Researcher: The target is a bacterial ubiquitin-like domain-containing protein, and the binder is a nanobody. Residues are numbered sequentially along each chain as shown.
Target sequence: MPKINVTIIDATGNKEQEAALPDDAPISRIMEVLLPKMKMPLTGPDNEPLSYKFHHKASGRQLKDSQTLSEAGVKEGDVLRLHPEITAG
Starting nanobody: QVQLQESGGGLVQAGDSLRLSCAASGRPGPFDVMGWFRQAPGKEREFVAASGSTTYLADSVKGRFTISRNNAKNTVYLQMNSLKPEDTAVYYCVAEEIPPLPGSDYYIAIIYWGQGTQVTVSS

Modelled complex:
């Protein structure tokens, strides 16, 4: 299956990770595998639940979890920033 | 922290052989794929060889290079025979983790690179 090589950066700047991601999978499925591998916290400092979104550096847009990378216009070599959000209760 | 350390590069004459090694540290088990890319000055980085469930070689090195692994040592080897000046490049070790995603045809690869080892083949 076609894959896109990207650099994934967390919001703290402490983690950079290169990955090959399928361009036709929902971002939500990619996140299921990616977040544990990068050991991303699932709760914030006050134990607030966190979820993560990709911010696509080249376009400046936050990507929707239902999108594929192809639909979002992600290109080979692009940078995706993991942006934590407090999950609405 | 995964680290890949290449060794075995150097300056050789055309027709010589070299064996590159790449030892991985920072995780307990073997990677799903280990392999090699190379980059000559002024050129894009190009695939050379990979060892996963099967072995893949670039057409430009088939018959001259072989790849093998020792999973107990978390190490991949590239045996380079009949070296040519066009094989001159920095050779980078690459390793991939392919985490399981049950019930799906999708997969991701988490990619790690070494710092590179120079191979120079003079005529």
Where does the binder sit, and what kind of evidence is this?

Modeller: Everything here, structures and outcomes alike, is computed; no binding has been measured. In the starting model, the nanobody's CDR3 lies across a strand of the target, Q17 to P22, and the neighbouring helix, R29 to K37. K3, on another strand, and the loop around D24 border the site.

The binder's I111 forms backbone hydrogen bonds with Q17 and E18 and rests against E18, A19 and A20. A109 pairs with A20 backbone to backbone. I108 reaches the greasy patch of L21, V33 and L34, while P99 and L101 lie against the helix. E97 forms a salt bridge with K37, and W113, in the framework, hydrogen-bonds to E18. At the edges, Y107 touches K3 and Y106 sits by P22 and D24.

Researcher: Take I108→H/I111→L first. I108 fills the L21, V33 and L34 patch, and I111 lies along the strand. Does the design tolerate both mutations?

Modeller: It scores far below the start, which remains the best design so far. The prediction settles on no reliable bound arrangement, so there are no new contacts to read. One plausible reason is that histidine is too polar for the greasy patch, but the pair doesn't separate its effect from leucine's.

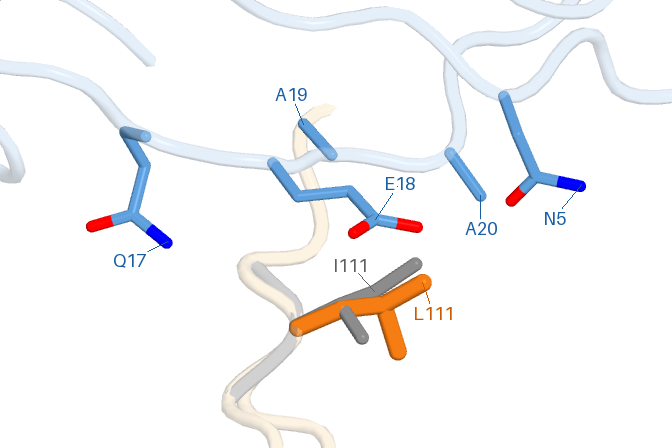
I111→L on the binder, laid onto the earlier design's pose, with the old side chain gray, the new one orange and target residues N5, Q17, E18, A19 and A20 blue. In every panel, a dashed line is a polar contact in that particular model; a bond that most other predictions lack is treated as absent in the text.

Researcher: Next is I110→Q/Y112→T. I110 rests against the target's Q17, and Y112 only grazes it. Could more polar side chains serve here?

Modeller: This design also ranks far worse, and the start stays in front. Again the model gives no dependable placement. Both mutations remove greasy or aromatic surface, which may weaken the predicted fit, though neither is tested alone.

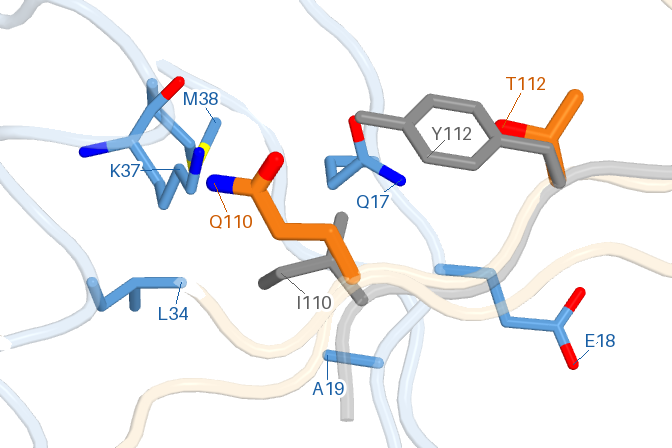
I110→Q and Y112→T on the binder, laid onto the earlier design's pose, near target residues Q17, E18, A19, L34, K37 and M38.

Researcher: Now I98→L/I108→V. I98 has no steady contact with the target, whereas I108 touches L21, V33 and L34. What does trimming I108 do?

Modeller: The design ranks better and becomes the best design so far, so both mutations carry forward. V108 keeps L21 and V33 but gives up L34. Elsewhere, A109 now rests against A20, and Y106 trades its contact with P22 and its bond to D24's backbone for a hydrogen bond to D24's side chain. Valine is still greasy, so it probably suits the patch despite its smaller size; L98 has no steady contact that would explain a contribution.

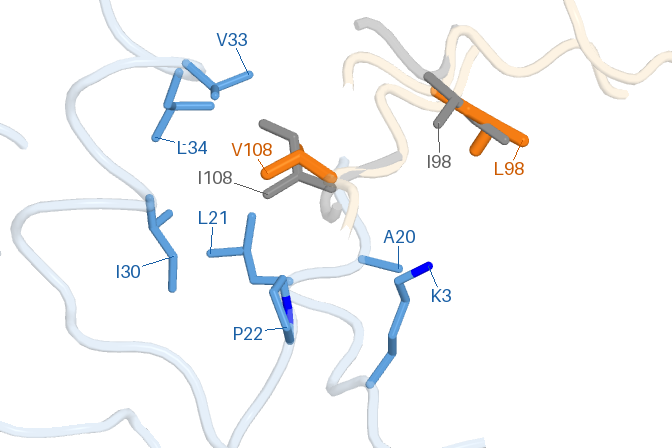
I98→L and I108→V on the binder, near target residues K3, A20, L21, P22, I30, V33 and L34.

Researcher: From there, L101→H/A109→T. L101 lies against R29 and V33, and A109 both pairs with A20's backbone and touches its side chain. Is there room for polar replacements?

Modeller: Apparently not together: the design scores far below the best, which is unchanged. No trustworthy bound pose emerges. Histidine gives up greasy character beside V33, and that may hurt, but threonine's share can't be separated.

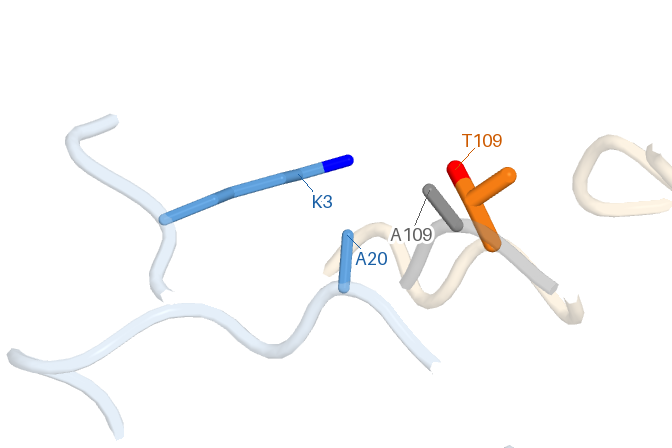
A109→T on the binder, near target residues K3 and A20.

Researcher: What about A109→L/I111→S? A109 is the small residue beside A20, and I111 holds Q17 and E18 through its backbone while its side chain covers E18, A19 and A20.

Modeller: This one ranks far worse, and the best design so far stands. The predicted complex is again unsettled. The pair puts bulk where a small residue sat and a small polar group where a greasy one sat; either could disturb the fit.

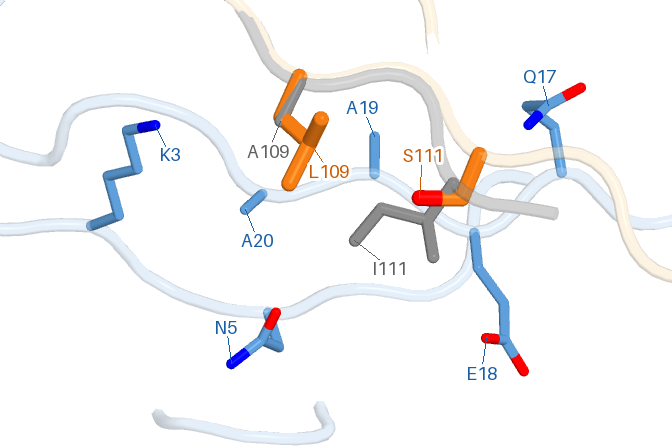
A109→L and I111→S on the binder, near target residues K3, N5, Q17, E18, A19 and A20.

Researcher: Then G103→D/I111→L. G103 comes only lightly near R29, so an acid there might attract the arginine. I111 has the same strand contacts as before.

Modeller: The hoped-for attraction isn't visible. The design scores far below the best and isn't kept, and its pose is too uncertain to show whether D103 meets R29. Leucine is as greasy as isoleucine but branches differently, which may matter against the strand; G103→D could equally be responsible.

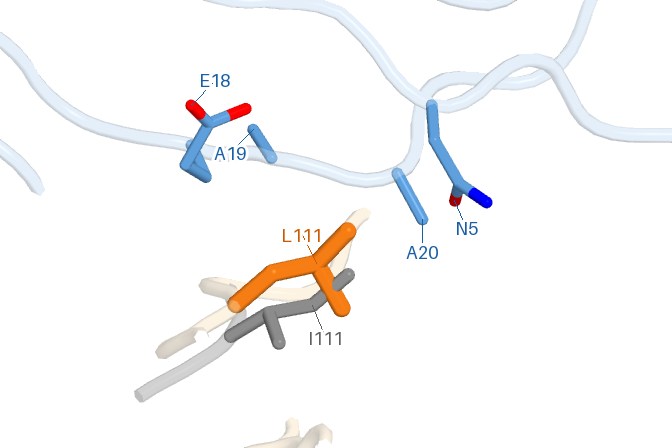
I111→L on the binder, near target residues N5, E18, A19 and A20.

Researcher: Consider T54→G/P99→L. T54, in CDR2, has no steady target contact. P99 rests against V33 and K37 on the helix.

Modeller: The design scores above the previous best and replaces it, so G54 and L99 carry forward. L99 keeps both V33 and K37. E97 now also lies against K37, Y106 regains P22 and Y112 gains Q17, while A109 loses its side-chain contact with A20. Leucine's flexible, greasy side chain may suit this spot, although T54→G comes along with it.

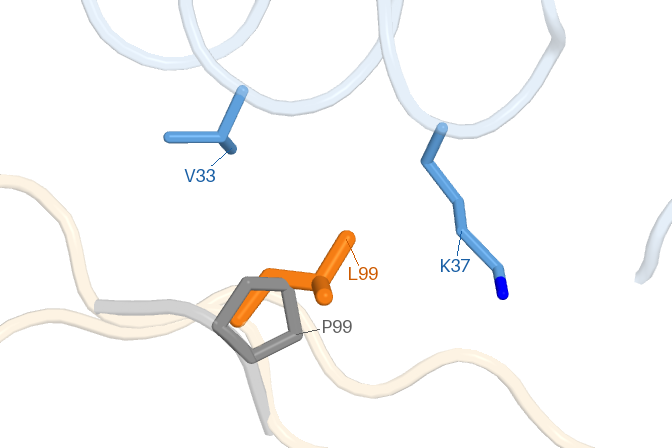
P99→L on the binder, near target residues V33 and K37.

Researcher: Now L99→G/D105→E/Y107→N. L99 covers V33 and K37, D105 lightly meets M1, and Y107 both touches and hydrogen-bonds to K3. Which of these contacts survive?

Modeller: The design ranks worse, so the best design so far stays. G99 has only a trace of contact with V33 and K37, E105 is as marginal as D105, and N107 keeps the hydrogen bond to K3 but not the broader contact. Lost side-chain surface at 99 and 107 is a likely reason.

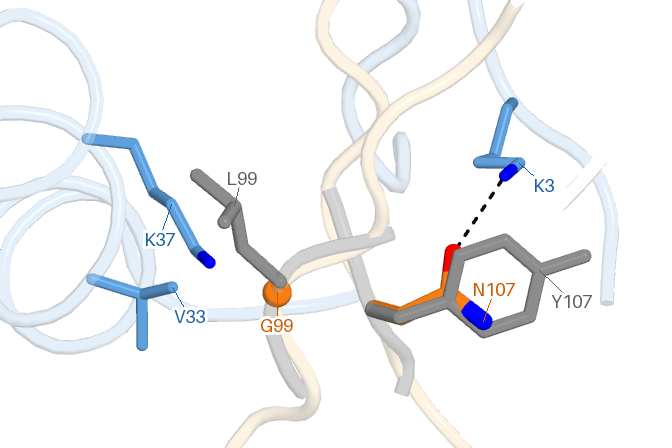
L99→G and Y107→N on the binder, near target residues V33, K37 and K3.

Researcher: Try D105→P/Y106→G/I111→V. D105 grazes M1. Y106 touches M1, P22, D24 and A25 and hydrogen-bonds to D24. I111 covers E18, A19 and A20.

Modeller: It scores below the best and is dropped. P105 has no steady contact, G106 keeps only a slight one with M1, and V111 holds its backbone bonds but loses A20. P102 gains E32 and V33, and V108 gains I30, while L101 loses V33. The new contacts don't seem to repay the surface lost with the tyrosine.

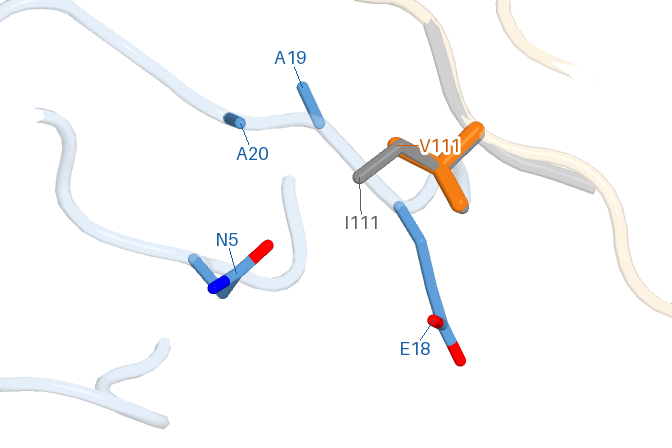
I111→V on the binder, near target residues N5, E18, A19 and A20.

Researcher: Can acids exploit the helix's positive charges? The mutations are L99→D/S104→D/I111→Y. L99 touches V33 and K37, S104 is marginal to R29, and I111 covers the strand.

Modeller: The acids do find their partners, yet the design ranks far worse and the best is unchanged. D99 forms a salt bridge with K37, D104 forms one with R29, and Y111 keeps all of isoleucine's listed contacts. Only Y112's contact with Q17 disappears. The contacts don't explain so large a drop.

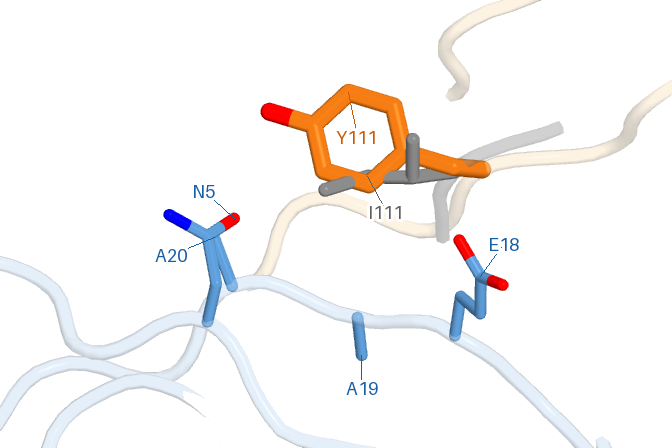
I111→Y on the binder, near target residues N5, E18, A19 and A20.

Researcher: A milder pair is L99→Q/Y112→F. L99 rests on V33 and K37, and Y112 on Q17.

Modeller: Even so, the design scores far below the best, which stays. Q99 still touches V33 and K37, and F112 still touches Q17, so the contact pattern offers no explanation. Glutamine's polarity beside V33 is a possible factor, but the pair leaves that open.

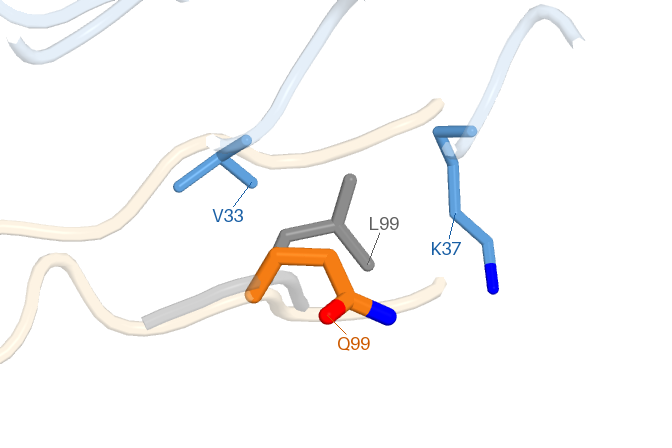
L99→Q on the binder, near target residues V33 and K37.

Researcher: Would larger side chains help? S104→W/V108→M replaces a serine at the margin of R29 and the valine that touches L21 and V33.

Modeller: The design ranks worse and isn't carried forward. W104 reaches A25 and P26, and M108 adds L34 to L21 and V33. But E97 no longer lies against K37, Y107 leaves K3, and L101 swaps R29 for I30. The added bulk may be disturbing its neighbours.

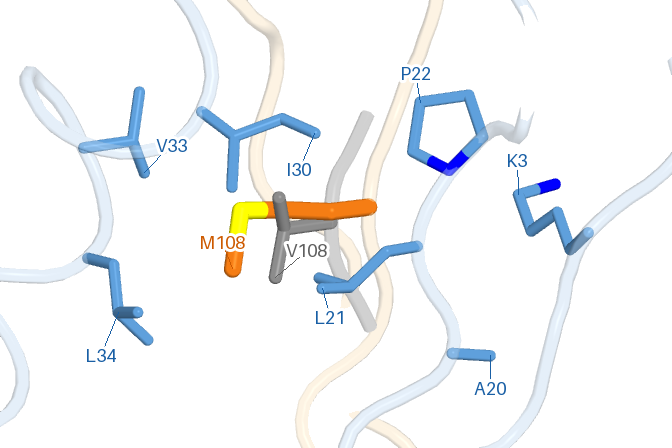
V108→M on the binder, near target residues K3, A20, L21, P22, I30, V33 and L34.

Researcher: Next, D105→P/Y106→E/I111→A. D105 is marginal to M1, Y106 contacts M1, P22, A25 and D24, and I111 covers E18, A19 and A20.

Modeller: This design scores far below the best, which holds its place. E106 keeps P22 but brings a negative charge near the target's negative D24. A111 retains the backbone bonds and E18 but loses A19 and A20, and W113 loses its hydrogen bond to E18. Alanine's smaller greasy surface may contribute; the blame can't be divided.

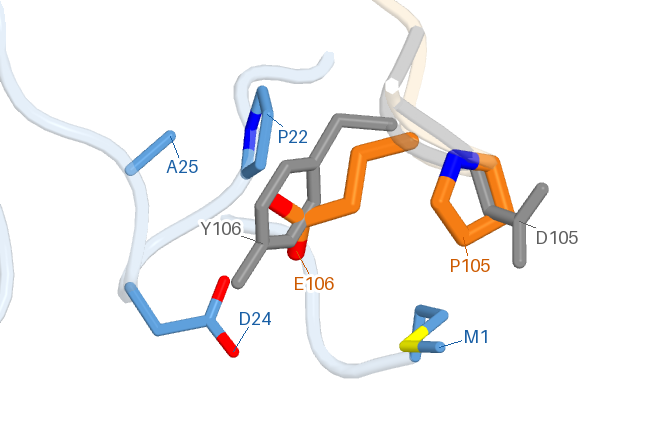
D105→P and Y106→E on the binder, near target residues M1, P22, D24 and A25.

Researcher: Y106→E returns in different company: P28→T/E96→L/Y106→E. P28, in CDR1, and E96 have no steady target contact. Y106 still has its bond to D24 and its contacts with M1, P22 and A25.

Modeller: Here the design ranks better, becoming the best design so far with all three mutations carried forward. E106 touches M1 and P22 but gives up A25 and the hydrogen bond, and its charge again sits near D24's like charge. T28 and L96 make no steady contact. The interface therefore doesn't explain the gain, and no single mutation can claim it.

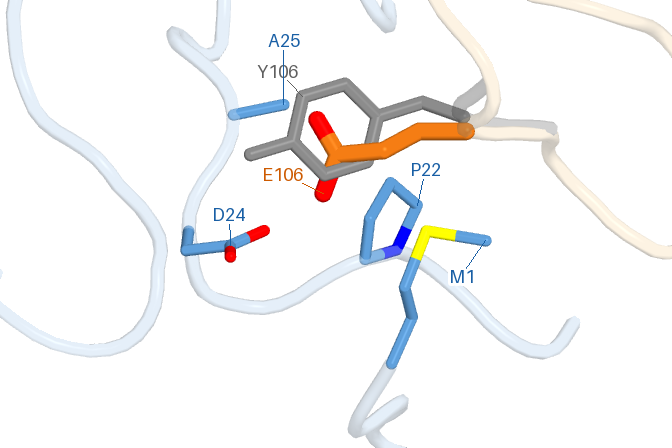
Y106→E on the binder, near target residues M1, P22, D24 and A25.

Researcher: Now Y107→W/I111→L. Y107 rests against K3, and I111 keeps its backbone bonds and its cover over E18, A19 and A20.

Modeller: The design scores below the best and is set aside. W107 still touches K3. L111 keeps the backbone bonds, E18 and A19 but loses A20; E106 also loses P22, and Y112 loses Q17. Leucine's different shape may fit the strand less well, though tryptophan could be involved.

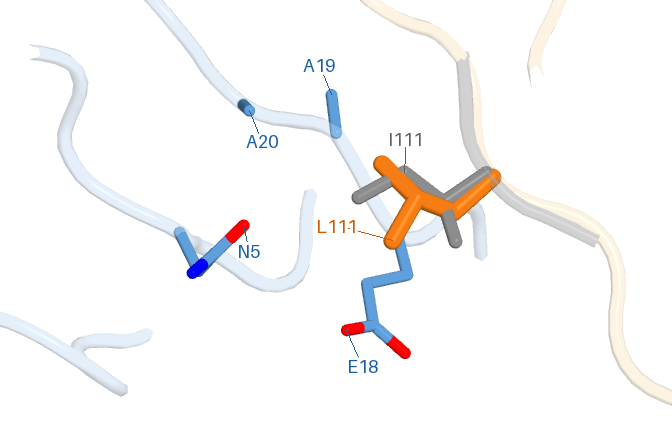
I111→L on the binder, near target residues N5, E18, A19 and A20.

Researcher: Finally for the helix side, P102→Y/G103→E. P102's backbone hydrogen-bonds to R29, and G103 is only marginal to the same residue.

Modeller: The design ranks about level with the best, so nothing is carried forward. Y102 loses that backbone bond and only brushes E32, while E103 has no steady contact. The lost bond may matter little to the prediction, or something else may offset it.

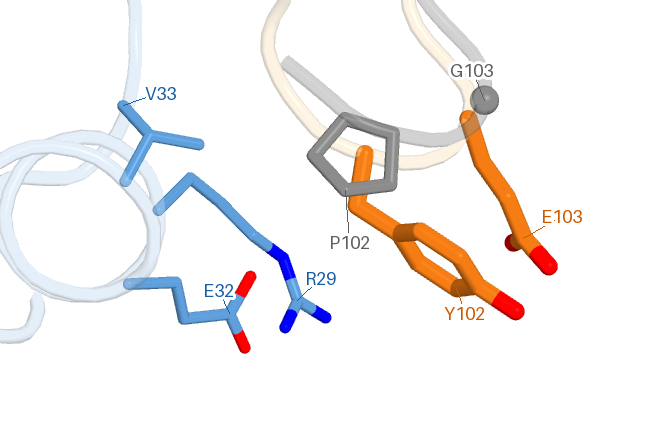
P102→Y and G103→E on the binder, near target residues R29, E32 and V33.

Researcher: Which design is the overall best?

Modeller: It is the one that introduces P28→T/E96→L/Y106→E, on top of I98→L, I108→V, T54→G and P99→L. It ranks far better than the start, and its predicted interface is confident.
Final nanobody: QVQLQESGGGLVQAGDSLRLSCAASGRTGPFDVMGWFRQAPGKEREFVAASGSGTYLADSVKGRFTISRNNAKNTVYLQMNSLKPEDTAVYYCVALELLPLPGSDEYVAIIYWGQGTQVTVSS

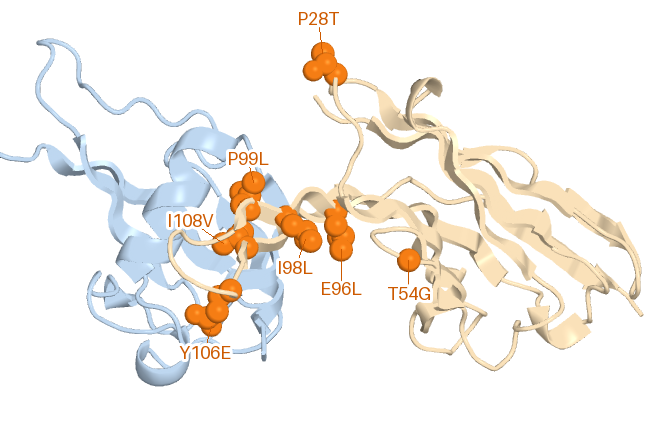
The whole final complex, with the target pale blue, the binder pale orange and the side chains that differ from the start shown as orange spheres.

Researcher: So what does this target want from a binder?

Modeller: The predictions favor a CDR3 that lines the Q17 to A20 strand with backbone bonds and fills the groove beside the helix with greasy side chains.

At 111, keep isoleucine: leucine, valine, alanine, serine and tyrosine all appear only in designs that lose, though always with other mutations. At 108, favor a mid-sized greasy residue. Valine appears in the improved designs, while histidine and methionine appear in losing ones. At 99, leucine is favored over glycine, aspartate and glutamine, again with companions in every comparison. Keep 109 small beside A20, and 101 greasy near V33; their larger or polar replacements fail only in combinations.

I110 and Y112 are best left alone near Q17, as is Y107 near K3. E97 suits the positive K37, though no mutation tests it. Position 106 remains open: glutamate appears in both a winning and a losing design, and glycine in a losing one. Positions 102 and 103 tolerate the tyrosine and glutamate pair.

Avoid placing polar groups against the greasy patch or bulk where it may displace neighbours. And don't judge by contacts alone: new salt bridges to K37 and R29 accompany a large predicted loss.